Interviewer: The target is a response regulator receiver protein from Methanoregulaceae: MSGETILVVEDEGLIALHMTEVLERAGYRISGTVYSGERALRTLDTSPQPDLVLMDIGLAGSIDGIETAKKIRQRFIFPIIFLTAYSDEARIEKAKEVSSTGFLVKPVTEEDLITAIRRALDQPAGS

The starting binder is an antibody Fv: VH: QVQLVQSGAEVKKPGSSVKVSCKASGGSFSKSAIHWVRQAPGQGLEWIGRILPVDGNTNYNQKFKGRATITADKSTSTAYMELSSLRSEDTAVYYCARQEWRGKNLLNYWGQGTLVTVSS VL: QIQLTQSPSSLSASVGDRVTITCSASSSVSFIYWYQQKPGKAPKAWIYYTSNLQSGVPSRFSGSGSGTDYTLTISSLQPEDFATYYCQQSSGGPYTFGGGTKVEIK

Co-folded model of the target and the binder:
């Protein structure tokens, strides 16, 4: 029934795998796991849209998480949750310019991850 | 149920401005996008732009940039489109349409349309 | 921005005919969306993600295509299918619509 889909954009494979396992255990479907902003945009171009994107703010490659999110917002309005470091205040302020975004500060607990996603998707707490 | 109700028809002179309203009910207004689309008599659909009411972020068709202004008031769940420097070719039915953030990237709900007639 | 060219611009057909409408994009798009508009009314969402019917759309409608070339097909035209059909895309940033295809019953 609930099977909201999440696209995970994270270039560290073990972190991505762990998040995927946590999210699937919580009842979410993972529409994809990609390791760059370029691949995220390609996935969005070729597949039905996810309900939410979970994305490292500091992605490696030609575009970072913020630029990726700006490009996403040209076409899509689903929520984006950035994974960020506490000390990255300048990136956080810049990322706030992108509409409908949230933030999770690493290291992220499983509880904080699920809570943030439920809030972004307007889901009831803990039920 | 989501419904969009637009303001009534208007007759305007060239060079003036028009502001059309679109009041939404049902659903989460602040987590949607409101689009504006027009249709000249006997012609097809033309996208003007859209707004995200959550923070007022807008995106416009380049053809209308500088003449169209789209705004939203979350407290009344109402979006507005203002078109300035009107010309006769701006005579059209203007629609608002709502994209849900959990949608299929599709304009699911449409207002009834507002006829704007530009004549001397 | 991506332009959509619909063909034909209008057609007349008899009840029971198979009708095919094409939508060609100026560059590759991921999905095409279709809207039905009856005279004097706002458009209605009809087909999403190229081939999925909106709730309440009769099964005689189908959509297909990929890349730049897309179609909407009505397998057996009915009197209530008299309308103008528009294709739409959002893959290239701003939304664009095709010019429309008016379907008239002979």
């Amino acid at each position: 029934m609930s099977g909201e889909t999440i696209l995970v954009v994270e270039d560290e494979g073990l972190i991505a795998l762990h998040m995927t396992e946590v999210l699937e255990r919580a009842g979410y479907r993972i529409s994809g796991t990609v390791y760059s902003g370029e691949r995220a945009l390609r996935t969005l171009d070729t597949s039905p849209q996810p309900d939410l994107v979970l994305m490292d703010i500091g992605l490696a490659g030609s575009i970072d998480g913020i630029e990726t999110a700006k490009k996403i917002r040209q076409r899509f309005i689903f929520p984006i949750i950035f994974l960020t470091a506490y000390s990255d205040e300048a990136r956080i302020e810049k990322a706030k310019e992108v509409s409908s975004t949230g933030f999770l500060v690493k290291p992220v607990t499983e509880e904080d991850l699920i809570t943030a996603i439920r809030r972004a998707l307007d889901q009831p707490a803990g039920s | 149920q989501v419904q969009l109700v637009q303001s009534g028809a208007e007759v305007k002179k060239p060079g003036s401005s028009v502001k059309v309203s679109c009041k939404a009910s049902g659903g989460s207004f602040s987590k949607s996008a409101i689009h504006w689309v027009r249709q000249a008599p006997g012609q097809g659909l033309e996208w003007i732009g859209r707004i995200l009411p959550v923070d007022g972020n807008t995106n416009y068709n380049q053809k209308f940039k500088g003449r169209a202004t789209i705004t939203a008031d979350k407290s009344t769940s109402t979006a507005y489109m203002e078109l300035s420097s009107l010309r006769s070719e701006d005579t059209a039915v203007y629609y608002c349409a709502r994209q849900e953030w959990r949608g299929k990237n599709l304009l699911n709900y449409w207002g009834q349309g507002t006829l704007v007639t530009v004549s001397s | 921005q991506i332009q959509l060219t619909q063909s034909p611009s209008s057609l007349s057909a008899s009840v029971g005919d198979r009708v095919t409408i094409t939508c060609s994009a100026s560059s590759s798009v991921s999905f095409i969306y279709w809207y039905q508009q009856k005279p004097g009314k706002a458009p209605k969402a009809w087909i999403y993600y190229t081939s999925n019917l909106q709730s309440g759309v009769p099964s005689r409608f189908s959509g297909s295509g990929s890349g730049t070339d897309y179609t909407l097909t009505i397998s057996s035209l009915q009197p209530e299918d008299f309308a103008t059909y528009y294709c739409q895309q959002s893959s290239g940033g701003p939304y664009t619509f095709g010019g429309g295809t008016k379907v008239e019953i002979k």

Where do they meet?

Designer: The site centers on target residues R73 to P79, flanked by D45 to D51, S99, and A120 to D122. Numbering is sequential along each chain. All structures and binding outcomes here are computed, not measured. Each variant is compared with the template, the best design so far.

Interviewer: Heavy-chain L52 rests on target I77, while light-chain Y49 lies against target P48 and hydrogen-bonds to the Q49 backbone. What is the expected outcome of L52->V with Y49->F?

Designer: Probably diminished binding. No reliable pose emerges, so the new contacts are unknown. Valine has less reach and phenylalanine lacks the hydroxyl; either could be responsible.

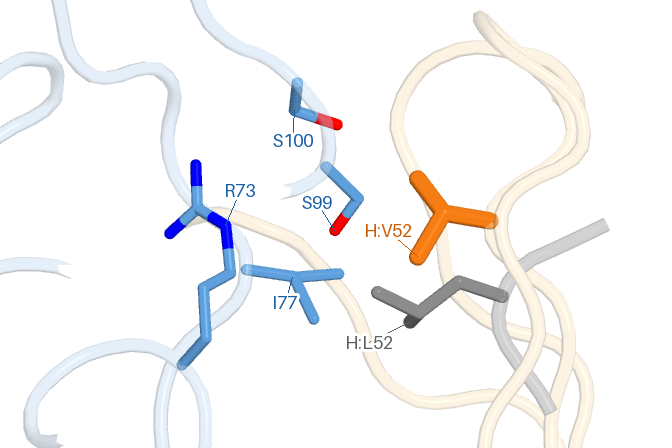
Heavy-chain L52->V near target R73, I77 and S99, with the old side chain gray, the new one orange and target residues blue. The close-ups each come from a single predicted structure, whose polar contacts are dashed; the text goes by what most predictions agree on, which may be fewer bonds.

Interviewer: Heavy-chain K31 bonds to the target's A120 backbone and forms a salt bridge with D122; heavy-chain S32 grazes target I77. Does K31->R with S32->D improve recognition?

Designer: Yes, predicted recognition improves, and this becomes the template. Arginine keeps both polar links, and aspartate still only grazes I77, so the contacts don't explain the gain.

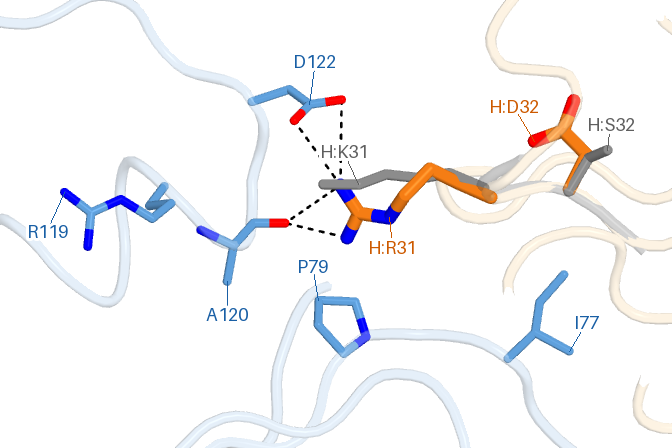
Heavy-chain K31->R and S32->D with target I77, A120 and D122.

Interviewer: Heavy-chain D55 hydrogen-bonds to target S99, and light-chain P94 has no lasting contact. Does D55->S with P94->L reduce the binder's hold?

Designer: Yes, the modelled hold is reduced. Serine hardly reaches S99, leucine makes no stable contact, and heavy-chain R102 loses its salt bridge to target E4. Those losses may matter, as may removing a proline that shapes its loop.

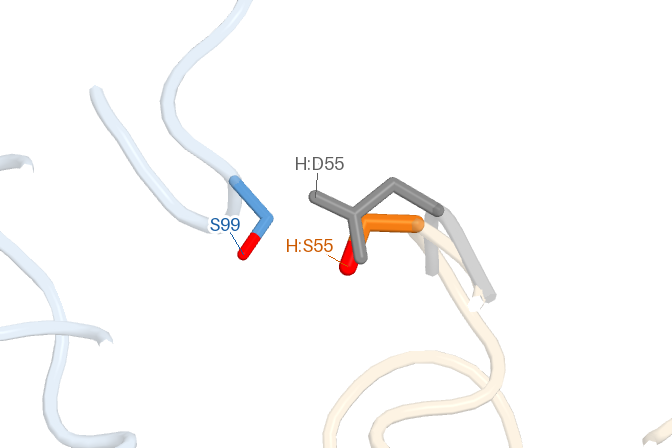
Heavy-chain D55->S beside target S99, with the old binder laid onto the new pose.

Interviewer: Heavy-chain R50 now just brushes target R73, and the backbone of heavy-chain G103 bonds to target Q49. Does R50->T with G103->L tend to improve or spoil binding?

Designer: It is predicted to spoil it badly, leaving no trustworthy pose. Glycine allows backbone shapes that leucine resists, but neither edit can be singled out.

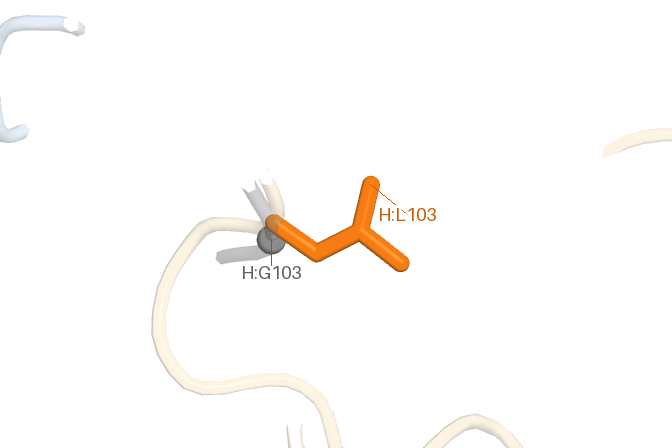
Heavy-chain G103->L, with no target residue close enough to draw.

Interviewer: Heavy-chain K104 skims target Q49, and light-chain Y49 engages target P48 and Q49. What's the outcome of K104->S with Y49->I?

Designer: A reduction in predicted binding. Serine still skims Q49, but isoleucine loses the hydrogen bond and most of the P48 contact. Aromatic rings stack well on proline, so losing tyrosine plausibly outweighs the contacts gained with target R119 and S99.

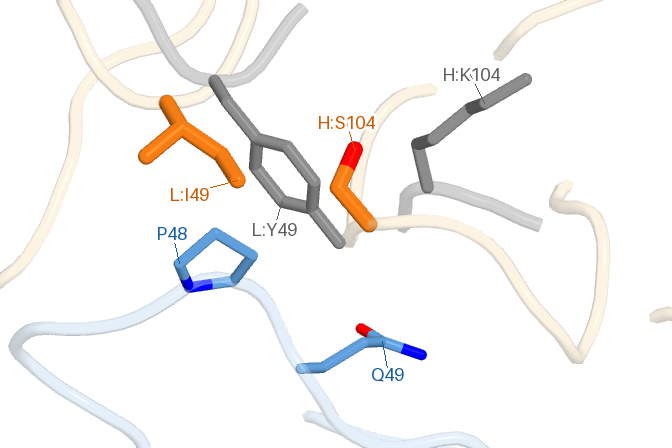
Light-chain Y49->I and heavy-chain K104->S with target P48 and Q49.

Interviewer: Heavy-chain R31 links to target A120 and D122, and heavy-chain L52 sits on target I77. Would R31->Y with L52->F make the binder better?

Designer: Probably not; it looks far worse, with no dependable predicted pose. Tyrosine removes a positive charge near an aspartate, and phenylalanine may crowd I77, though both explanations are guesses.

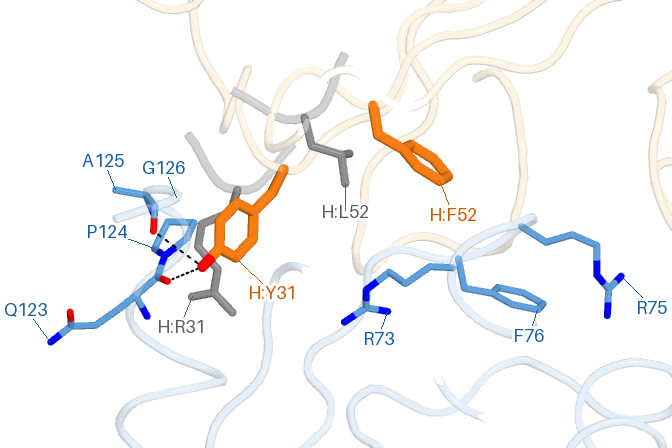
Heavy-chain R31->Y and L52->F with target R73, R75, F76 and Q123 to G126.

Interviewer: Heavy-chain P53 has no stable target contact, while heavy-chain D55 bonds to target S99. What do you expect from P53->L with D55->S?

Designer: Probably improved binding, by the predictions, so both edits enter the template. Serine now lies against target R73 and bonds to its backbone. Heavy-chain R50, L52 and V54 gain contacts with target Q74, R75 and R73 respectively, although contacts with target E4 and F76 are lost. Leucine itself stays off the target. Since D55->S also appears in a losing pair, removing this proline may let the loop settle differently.

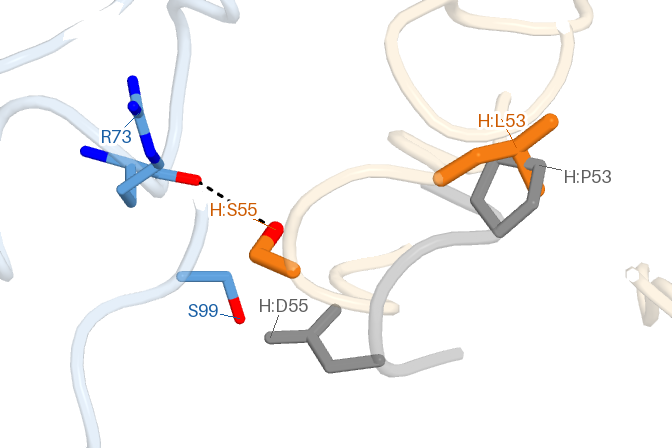
Heavy-chain P53->L and D55->S near target R73 and S99, with the old binder laid onto the new pose.

Interviewer: Heavy-chain R50 now bonds to the target's Q74 backbone, and heavy-chain G103 only brushes target Q49. Does R50->S with G103->Y improve recognition?

Designer: No; computed recognition is about the same, and the template stays. Neither new residue keeps a target contact. Heavy-chain N59 takes over the Q74 bond and heavy-chain K104 leans on Q49, perhaps offsetting contacts lost by heavy-chain N105 and light-chain F31.

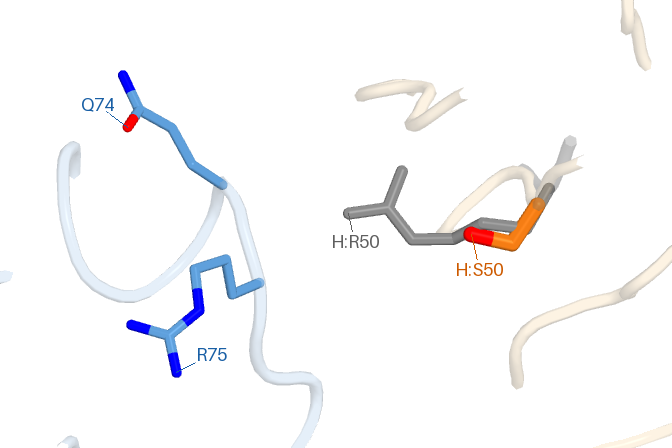
Heavy-chain R50->S near target Q74 and R75.

Interviewer: Heavy-chain R31 bonds to the target's A120 backbone, and light-chain F31 covers target T46, S47 and P48. What's the outcome of R31->K with F31->M?

Designer: A large reduction in predicted binding. Lysine keeps the bond and even adds a salt bridge to target D122. But methionine loses T46, and heavy-chain L52 and V54 lose packing around target R73, R75 and I77. The salt bridge apparently cannot make up for a looser fit.

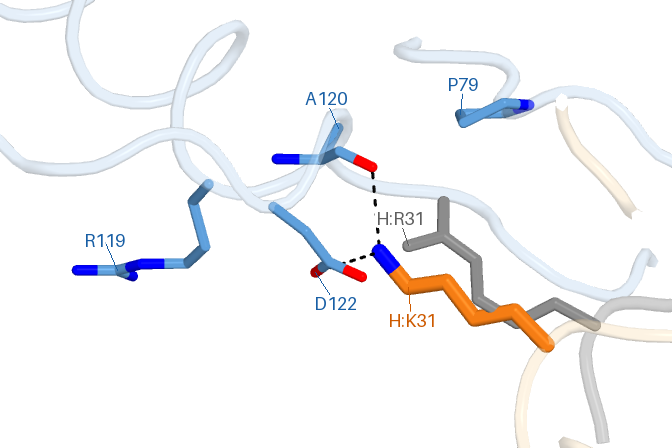
Heavy-chain R31->K with target P79, A120 and D122.

Interviewer: Heavy-chain D32 grazes target I77, and heavy-chain R50 bonds to target Q74. Would D32->S with R50->N make a better binder?

Designer: Probably, yes; the prediction improves, and this is the new template. The restored serine still grazes I77, and asparagine has no lasting contact. Nearby, heavy-chain A33 meets I77, heavy-chain L52 reaches target F76, and heavy-chain N57 bonds to the target's R73 backbone. Removing a long, positive side chain near the target's arginines may let these neighbors approach, though either edit could contribute.

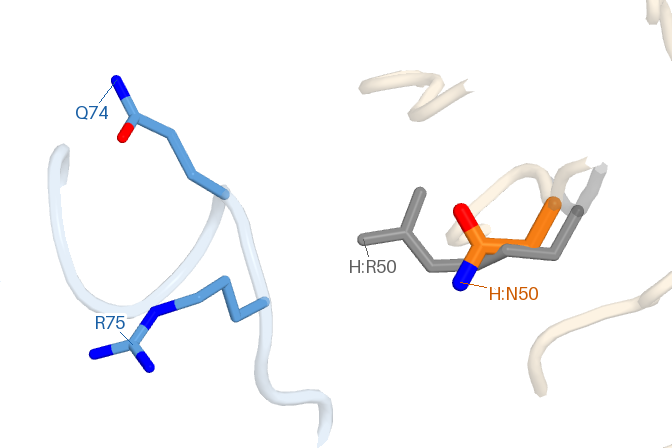
Heavy-chain R50->N near target Q74 and R75.

Interviewer: Heavy-chain R31 and R102 bond to the target backbone at A120 and L121 respectively. Does R31->K with R102->S weaken the hold?

Designer: Yes, the predicted hold weakens. Both bonds disappear: lysine only brushes target I77 and D122, and serine target D51. Arginine's reach and hydrogen-bond donors probably suit the backbone carbonyls at this helix end.

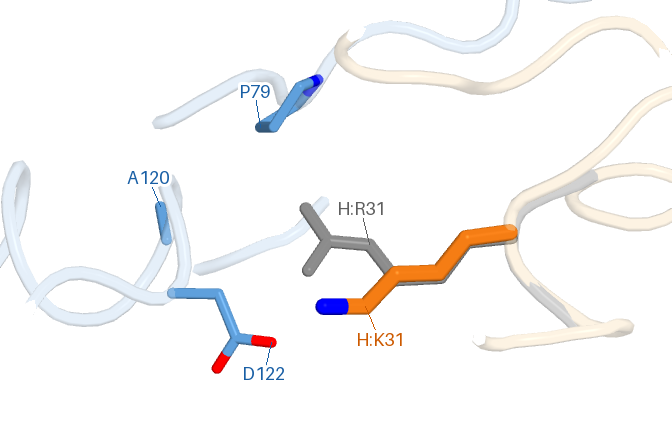
Heavy-chain R31->K beside target P79, A120 and D122.

Interviewer: Heavy-chain N57 bonds to target R73 and touches Q74; heavy-chain W101 spans target I77, P79, L121 and D122. Does N57->H with W101->F improve or spoil binding?

Designer: It seems to do neither in the predictions, so the template stays. Histidine keeps Q74 but loses the bond. Phenylalanine gives up D122 yet still covers I77, P79 and L121, suggesting that this hydrophobic patch is what the ring most needs to reach.

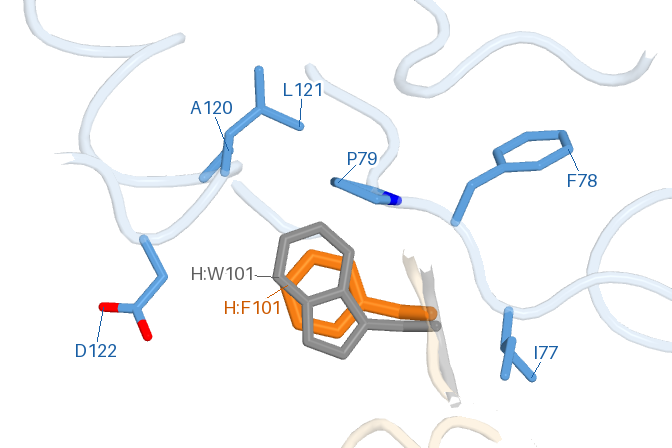
Heavy-chain W101->F with target I77, P79, L121 and D122.

Interviewer: Heavy-chain S55 bonds to the target's R73 backbone, and heavy-chain W101 covers that patch. What comes of S55->L with W101->Y?

Designer: A large drop in computed binding. Leucine touches target R73, V98 and S99 but has no hydroxyl to make the bond, and tyrosine loses target L121 and D122. Neighboring contacts with target Q74 and F76 also go, so both parts of the interface may suffer.

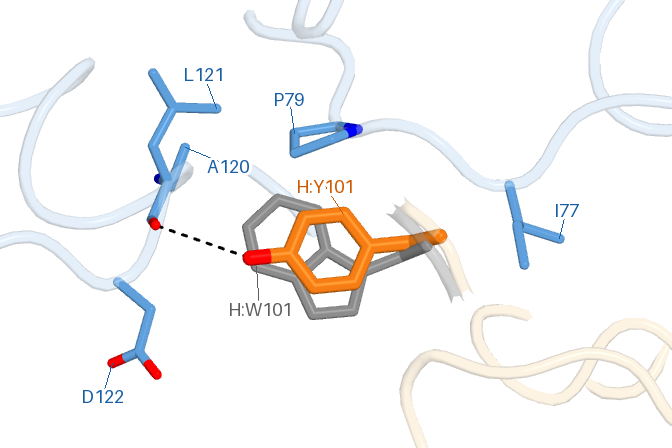
Heavy-chain W101->Y with target I77, P79, L121 and D122.

Interviewer: With heavy-chain R31 bonded to target A120 and heavy-chain W101 on the patch, would R31->T with W101->F make the binder better?

Designer: Probably not; predicted binding looks worse. Threonine loses the bond, and phenylalanine shifts toward target F78 and Q49, leaving L121. Because W101->F is tolerated in another pairing, the short threonine is the likelier cause.

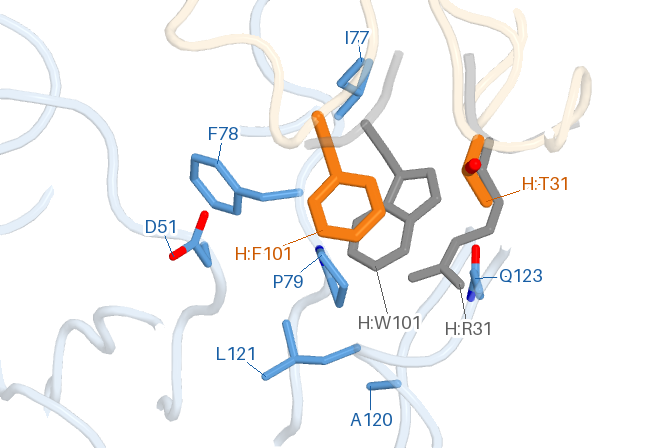
Heavy-chain R31->T and W101->F with target I77, F78, P79, A120 and L121.

Interviewer: Heavy-chain W101 and R102 both engage target L121, one by packing and the other through a bond to its backbone. What is expected of W101->Y with R102->Y?

Designer: Probably diminished binding in the model. Y101 keeps only target I77 and P79, and Y102 makes no stable contact. Losing L121 from both positions is a plausible reason.

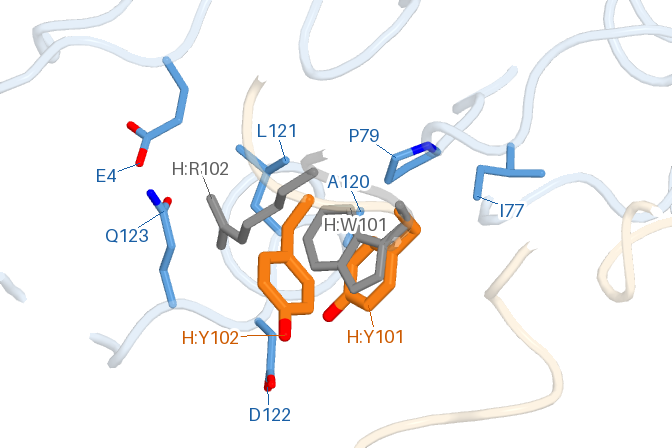
Heavy-chain W101->Y and R102->Y with target E4, I77, P79, L121 and D122.

Interviewer: Which design comes out best overall?

Designer: The one carrying heavy-chain K31->R, R50->N, P53->L and D55->S, with S32 restored and the light chain unchanged. Its interface is confidently modelled, and its predicted binding is far better than at the start: VH: QVQLVQSGAEVKKPGSSVKVSCKASGGSFSRSAIHWVRQAPGQGLEWIGNILLVSGNTNYNQKFKGRATITADKSTSTAYMELSSLRSEDTAVYYCARQEWRGKNLLNYWGQGTLVTVSS VL: QIQLTQSPSSLSASVGDRVTITCSASSSVSFIYWYQQKPGKAPKAWIYYTSNLQSGVPSRFSGSGSGTDYTLTISSLQPEDFATYYCQQSSGGPYTFGGGTKVEIK

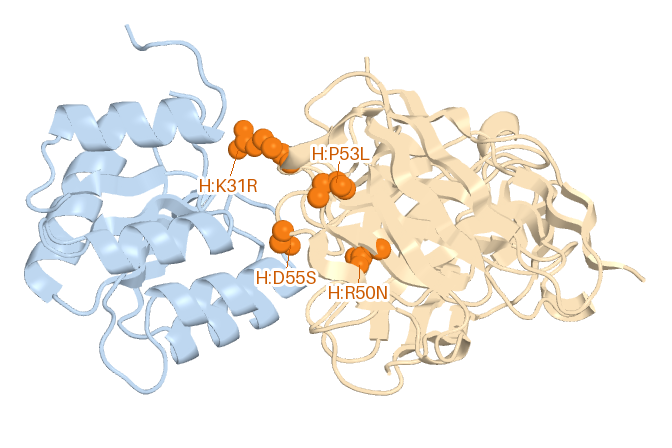
The final complex, with the target pale blue, the binder pale orange and side chains that differ from the start as orange spheres.

Interviewer: So what does this target want from a binder?

Designer: The predictions favor a hydrophobic center surrounded by hydrogen bonds to the target's backbone, although paired edits leave individual credit uncertain. At heavy-chain 101, tryptophan, or possibly phenylalanine, covers target I77, P79 and L121. Beside it, arginines at heavy-chain 31 and 102 reach the backbone of target A120 and L121.

Along target R73 to I77, they favor packing by heavy-chain L52 and V54 and small polar side chains at heavy-chain 55, 57 and 59, with heavy-chain N50 and L53 perhaps helping indirectly. Around target P48, they favor the aromatic rings of light-chain F31 and Y49.

Every variant that replaces those rings, changes heavy-chain L52, R31 or R102, or puts tyrosine at heavy-chain 101 is predicted to bind worse. The predictions also argue against giving up close packing for an extra salt bridge.